Side-chain replacements in a nanobody against a bacterial CheW-like protein

Target, a bacterial CheW-like domain-containing protein: MAQSAETKANKKTLELATFYVGEALCGMDILKIQEINKLLEMTEVPQAPEYVKGILNLRGQIVTVIDLGRKLDLSPTQVSGTSRNIIVNSTDEYIGLLVDRISDVERADWDKIEHAPANIGGIQGKFFEGVFKSKDHLIGILNAEEVLKGES

Starting nanobody, numbered sequentially along the chain: QVQLVESGGGSAQPGGSLRLSCAVSGSNIRVKVMGWFRQAPGKQRELVARIGRILGYINYADSVKGRFTISRDNGWNTVYLQSNSLKPEDSAVYYCNVVVSYPGEPQQYEYWGQGTQVTVSS

Predicted complex (target, then binder):
Amino acid sequence: MAQSAETKANKKTLELATFYVGEALCGMDILKIQEINKLLEMTEVPQAPEYVKGILNLRGQIVTVIDLGRKLDLSPTQVSGTSRNIIVNSTDEYIGLLVDRISDVERADWDKIEHAPANIGGIQGKFFEGVFKSKDHLIGILNAEEVLKGES
Amino acid sequence: QVQLVESGGGSAQPGGSLRLSCAVSGSNIRVKVMGWFRQAPGKQRELVARIGRILGYINYADSVKGRFTISRDNGWNTVYLQSNSLKPEDSAVYYCNVVVSYPGEPQQYEYWGQGTQVTVSS
């Protein structure tokens, strides 16, 4: 029996939701996203880390919203009409990622994803699980575990 | 348990049309993505089209753009593939594919249909 038609069924592809944090184009596996909302009214959390923008009540669930610009050690996310709150799963809770604006969905072949360097455009490489070079853009694929990690 | 029931396959002449359907059922599921893959003998299984909840995205393989249209019902219980302008190279087994989650669980589950044959005469 020959494997003359060996299938690369194990070859992984990602549909990346892409979005801007400042001028950085970031991406995340779209399957990790539960929903994307316009900025909702939030309650500030005294004594929380600076990257915690606040909390909100999303249909009875308390959602902590992280200012992704601050989390990545960039300028704070600028709240505007294009700002969006990306709701993602983190183990047993939902967490919001505040970003400057949403971009397109990109399809990335797994074998074309490169390892993230130690620093990408002023952002520590630990926040990325890889980089994908689109035709005209470099997309930093966020390490969701590292981004959603609490205080270290 | 999730069940996928495919229908609409069969034979067509070049330039003809077929409409594939896949009914998705399961208790207490939230469908996140539905789509179609295909596999011809001796070739790798390839994406044909996917439709997802987030950002309302639809993704087509380059080989079917403009000829195939993916759609779904409002309840996310059925995905369709309207396959127009069929070519002999479209001949393959077509598989329904869904990704679902259950309320209160962070994990996602992928399910595949049994496949339905599409044959376009040469």

All structures and binding changes described here came from computer predictions, and none was measured in the laboratory.

1. The first variant combined I54->V and Y57->F in the nanobody's CDR2. I54 had rested against target I30, I33, E35 and I36, and Y57 against target E15, I30 and V105. The pair was expected to reduce affinity greatly, and no reliable binding arrangement emerged. Losing a methyl group at 54, a hydroxyl at 57, or both may have spoiled the fit. The starting design remained the parent sequence.

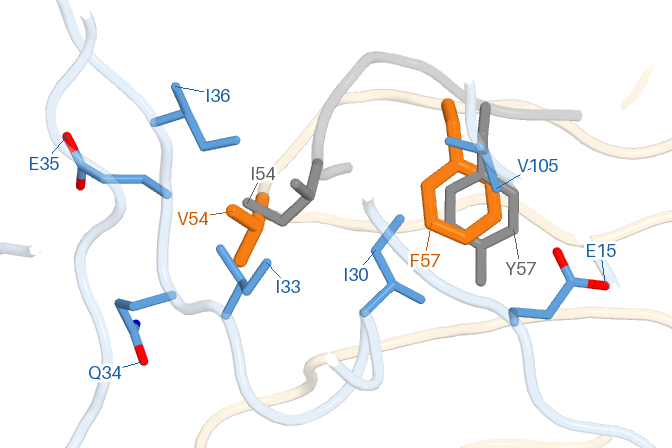
I54->V and Y57->F near target E15, I30, I33 and I36, with old side chains in gray, new ones in orange and target residues in blue. The close-ups each come from a single predicted structure, whose polar contacts are dashed; the description keeps to bonds found in a majority of the models.

2. Y57->F was next paired with K32->F in CDR1, where the binder's lysine had hydrogen-bonded to the backbone of target L31. This was a much poorer predicted binder, with no dependable placement, and was dropped. Phenylalanine cannot donate the lysine's hydrogen bond, although the change at 57 could also have been responsible.

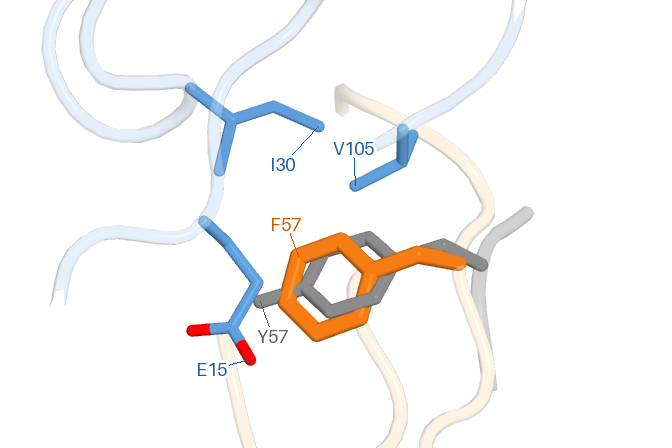
Y57->F, laid onto the parent's pose, beside target E15, I30 and V105.

3. V99->M lengthened a CDR3 residue that had no consistent contact with the target. The modelled interaction stayed about as strong. Methionine reached L31 in the target's helix, but this extra nonpolar contact apparently added little, and valine was kept.

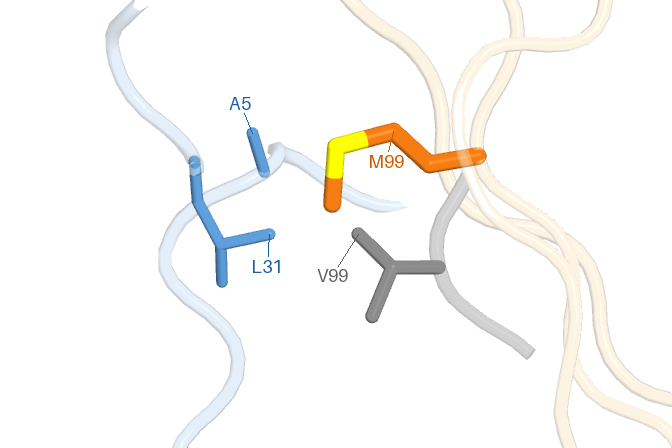
V99->M near target A5 and L31.

4. P106->A replaced a CDR3 proline that lay against T91 in a target loop. Predicted affinity was essentially unchanged. Alanine touched target N89, T91 and D92, and its backbone hydrogen-bonded to N89. The proline ring therefore seemed dispensable, but with no advantage to alanine the parent sequence stood.

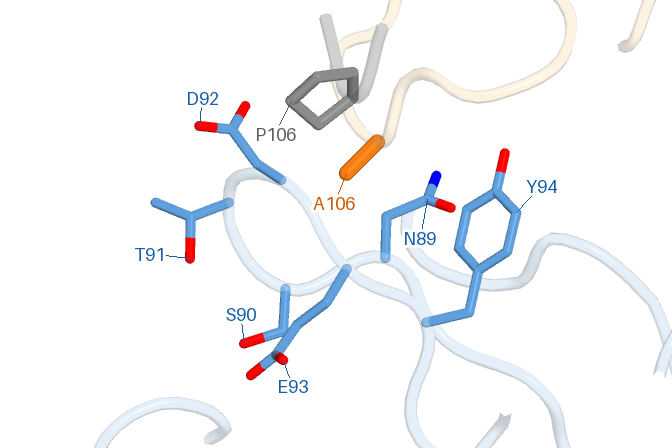
P106->A beside target N89, T91 and D92.

5. L55->F and Y57->L exchanged aliphatic and aromatic character within CDR2. L55 had nestled among target strand residues I36, I102 and V105, while Y57 covered E15, I30 and V105. The variant was far inferior by the computed score and could not be positioned with confidence, so it was set aside. Both new residues were hydrophobic, suggesting that this surface needed particular shapes at one or both positions.

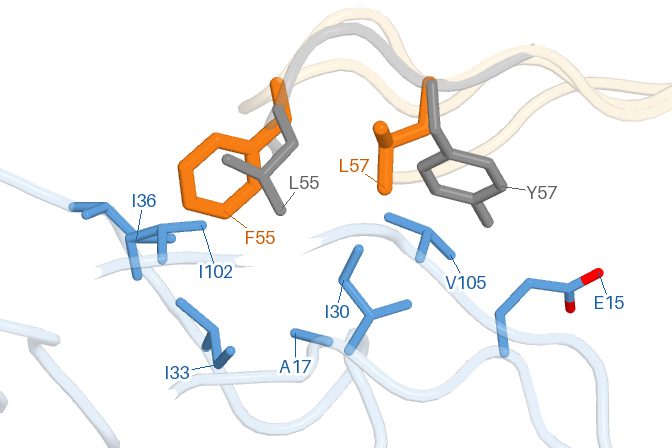
L55->F and Y57->L, laid onto the parent's pose, among target E15, I30, I36, I102 and V105.

6. I54->A, made alone, trimmed the CDR2 side chain that met target I30, I33, E35 and I36. The modelled interaction became much weaker, leaving no trustworthy complex. Alanine probably covered too little of this largely nonpolar patch, and a milder shortfall may have contributed in the valine variant. Isoleucine stayed.

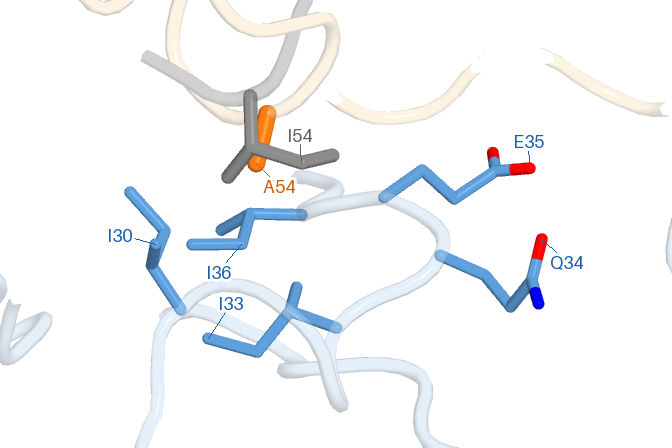
I54->A facing target I30, I33, E35 and I36.

7. S101->D and Q108->P were made together in CDR3. S101 had no lasting target contact, and Q108 only grazed target L31. The combination was expected to enhance affinity and became the parent sequence. D101 brushed target Q34 and P108 still only grazed L31, but the nanobody shifted and its R30 gained a hydrogen bond to the backbone of Q34. Such light contacts suggested an indirect benefit, perhaps through loop shape, that could not be assigned to either replacement.

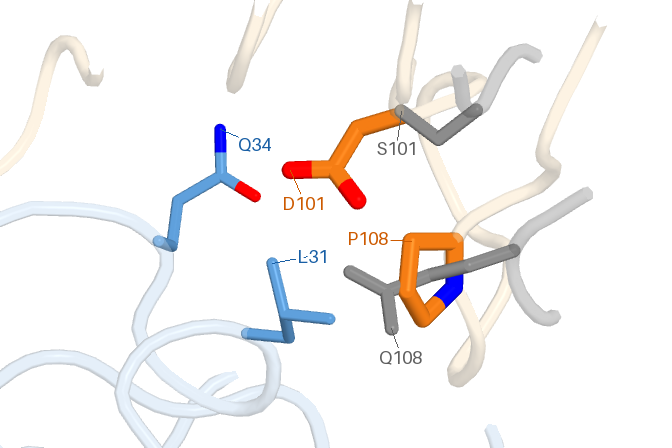
S101->D and Q108->P near target Q34 and L31.

8. L55->G removed the CDR2 side chain seated among target I36, I102 and V105, while D101->T altered the CDR3 residue that skimmed Q34. Predicted affinity fell sharply, no convincing arrangement was found, and neither replacement was retained. Glycine would leave the hydrophobic patch uncovered and loosen the backbone, a plausible cause, though the threonine may have contributed.

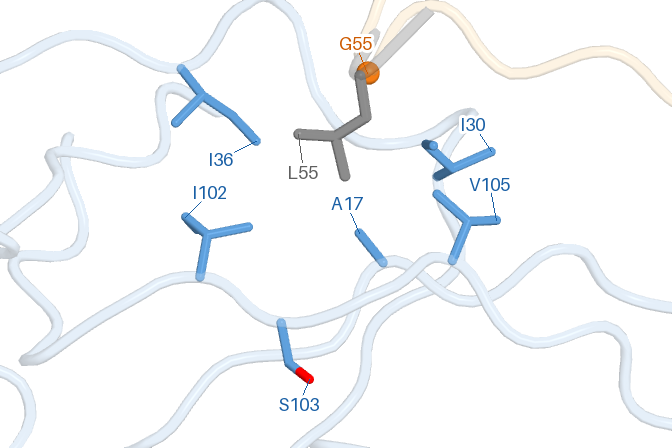
L55->G, laid onto the parent's pose, opposite target I36, I102 and V105.

9. E110->D shortened an acidic CDR3 residue in slight contact with S4, near the start of the target chain. The variant was comparable to the parent sequence by the computed score and was not adopted. The nanobody moved and aspartate brushed target T7 instead, so one marginal contact seemed simply to have replaced another.

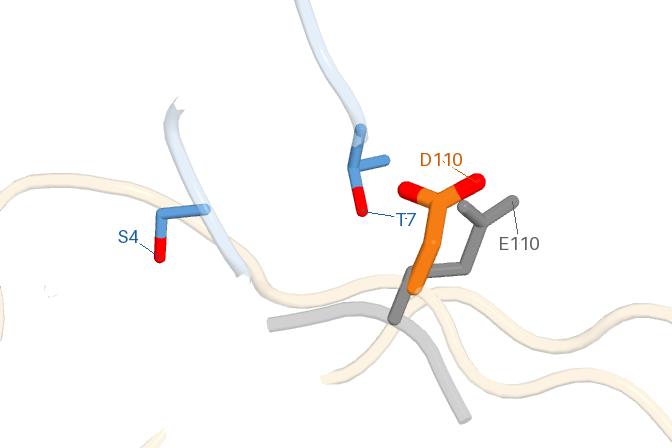
E110->D near target S4 and T7.

10. L55->G was then combined with Y57->F, altering the CDR2 residues that flanked target V105 and also touched I36 and I102, and E15 and I30, respectively. A far poorer predicted binder resulted, without a reliable placement, and it was discarded. Lost hydrophobic contact at 55 was a likely factor, but the missing hydroxyl at 57 could not be separated from it.

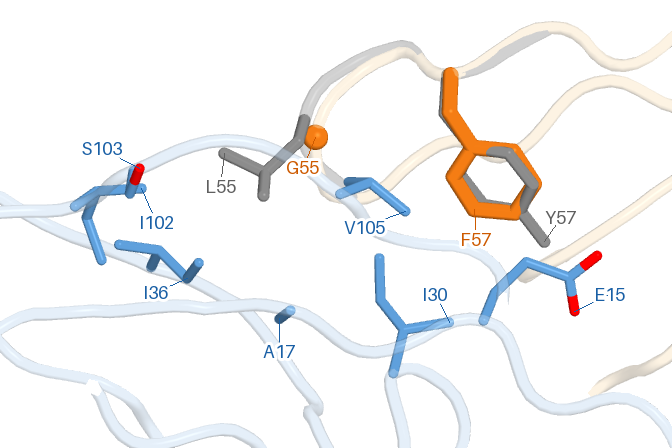
L55->G and Y57->F, laid onto the parent's pose, near target E15, I30, I36, I102 and V105.

11. R30->L replaced the CDR1 arginine that hydrogen-bonded to the backbone of target Q34. No appreciable change in affinity was predicted. Leucine made no consistent target contact, implying that the arginine's bond had contributed little at this stage. The parent sequence kept R30.

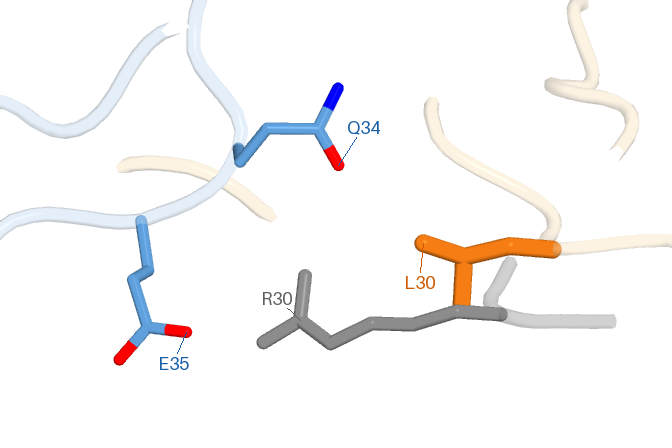
R30->L near target Q34 and E35.

12. E105->R reversed the charge of a CDR3 residue whose backbone hydrogen-bonded to target N89. The modelled interaction held about level. Arginine preserved the same bond, which needed only the main chain and probably explained the tolerance. Glutamate was retained.

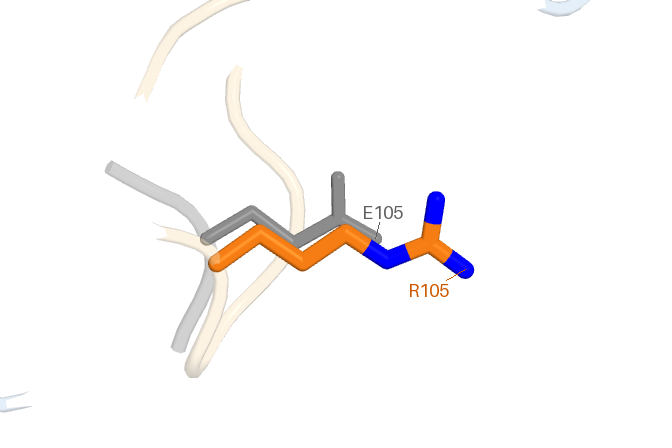
E105->R, with no target residue close enough to be drawn.

13. P108->N placed a polar amide in CDR3 where proline had lightly touched target L31. This variant was a better predicted binder and became the parent sequence. The nanobody shifted, and N108 hydrogen-bonded to the backbone of L31. Asparagine apparently had a suitable reach for a bond that proline could not donate and the original, longer glutamine had not formed.

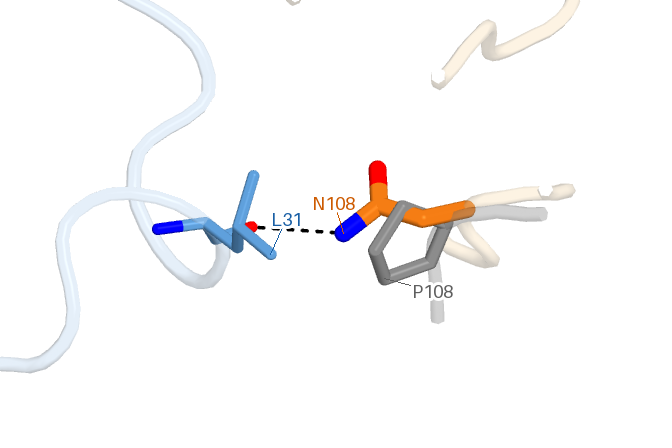
P108->N beside target L31.

14. N59->W in CDR2 and G104->F in CDR3 introduced aromatic rings. N59 had hydrogen-bonded to target E15, and G104 had only skimmed target Q61 and Y94. The modelled interaction grew stronger, and both replacements entered the parent sequence. W59 gave up the E15 bond and lay against target R107. F104 settled against target Q61, D92, E93 and Y94, with its backbone hydrogen-bonded to N89 and to the backbone of D92. As the nanobody shifted, its R30 hydrogen-bonded to Q34 and its K32 pressed against L31, while I54 lost contact with I36 and R50 approached the like-charged target R107. The added buried surface probably outweighed these costs, though neither ring was tested alone.

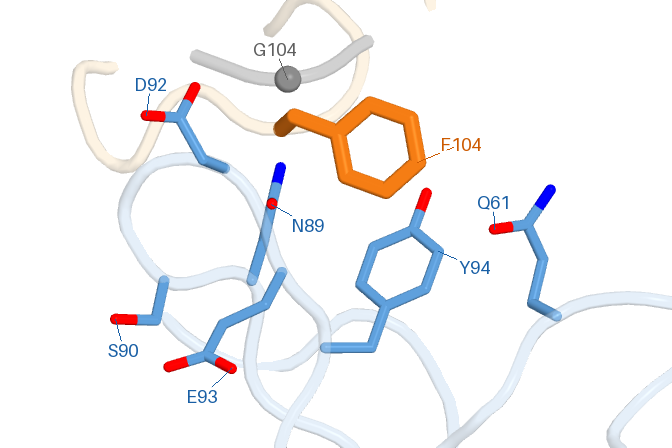
G104->F, with the old binder laid onto the new pose, among target Q61, N89, D92, E93 and Y94.

15. W59->Y shrank the CDR2 ring against target R107, and V99->I enlarged a CDR3 residue that by now touched target L31. The variant was inferior by the computed score and was not kept. Both new residues held those contacts, but binder R50 no longer lay snugly against target E15, and binder Y57 lost a hydrogen bond it had acquired to E15. A less favorable fit around that glutamate was a possible explanation, and either replacement could have caused it.

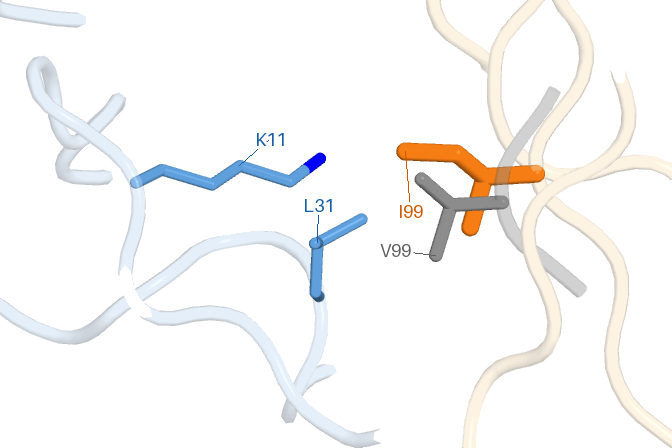
V99->I near target K11 and L31.

16. K32->Q in CDR1 accompanied Y109->Q in CDR3. The binder's K32 had leaned on target L31 and hydrogen-bonded to its backbone, whereas Y109 had just brushed target E6. Together they were expected to reduce affinity severely, and the complex could not be modelled reliably. Lysine's reach or charge may have mattered, as in the phenylalanine variant, but Y109 might also have supported its own loop. Both were left as they had been.

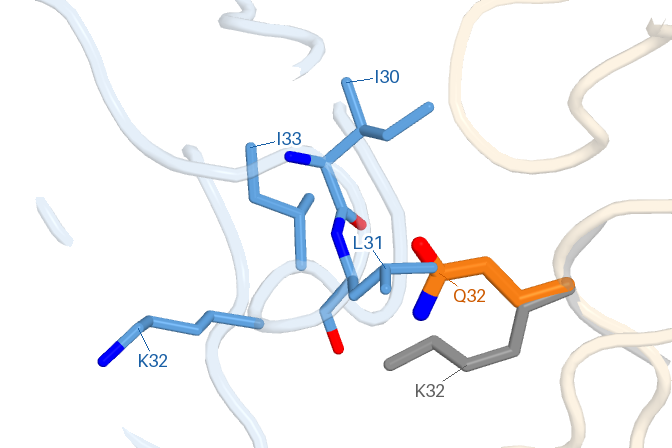
K32->Q, laid onto the parent's pose, near target I30, L31, K32 and I33.

17. R50->K in CDR2 was paired with N108->Y in CDR3. R50 had lain against target E15 in a salt bridge, close to target R107, and N108 had touched target L31 and hydrogen-bonded to its backbone. The modelled interaction weakened greatly, and the variant was rejected. K50 kept the salt bridge and the nearby like charge but lost the close packing, while Y108 touched L31 without the hydrogen bond. Binder I54 regained target I36, but the Y57 bond to E15 and the F104 backbone bond to D92 disappeared. Either replacement may have displaced the nanobody enough to disturb these bonds.

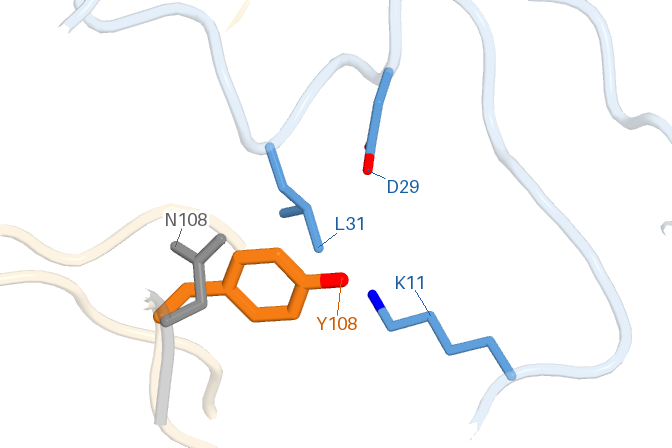
N108->Y near target K11, D29 and L31.

The best design overall was variant 14, carrying N59->W, S101->D, G104->F and Q108->N relative to the start. It was a far better predicted binder than the starting nanobody, although confidence in its modelled interface was only moderate.

Final sequence: QVQLVESGGGSAQPGGSLRLSCAVSGSNIRVKVMGWFRQAPGKQRELVARIGRILGYIWYADSVKGRFTISRDNGWNTVYLQSNSLKPEDSAVYYCNVVVDYPFEPQNYEYWGQGTQVTVSS

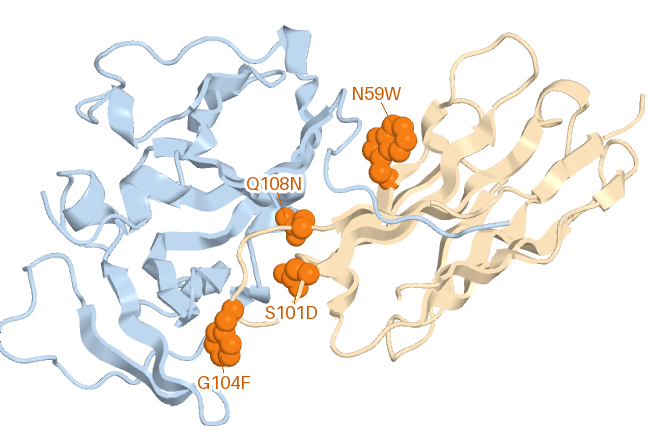
The final complex, with the target in pale blue, the nanobody in pale orange and side chains that differ from the start as orange spheres.

For this target, the predictions favored a CDR2 with branched hydrophobic residues, I54 and L55, over the surface formed by target I30, I33, I36, I102 and V105. Beside them, they favored binder R50 and Y57 as partners for target E15, and W59 against target R107. Around target L31, they favored hydrogen-bond donors able to reach its backbone, namely binder K32 and N108. In CDR3, they also favored an aromatic F104 against target Q61 and D92 to Y94, with main-chain hydrogen bonds to N89 and D92. D101 was worth keeping, though its own contribution was unresolved.

The evidence was most direct for I54 and N108, since the other preferences rested on paired replacements. Single replacements at binder positions 30, 99, 105, 106 and 110 made little predicted difference. The changes to avoid were those that shrank I54, reshaped L55 or Y57, or disrupted the hydrogen bonds to target L31 and E15 seen in the final design, even when the new side chain looked chemically similar.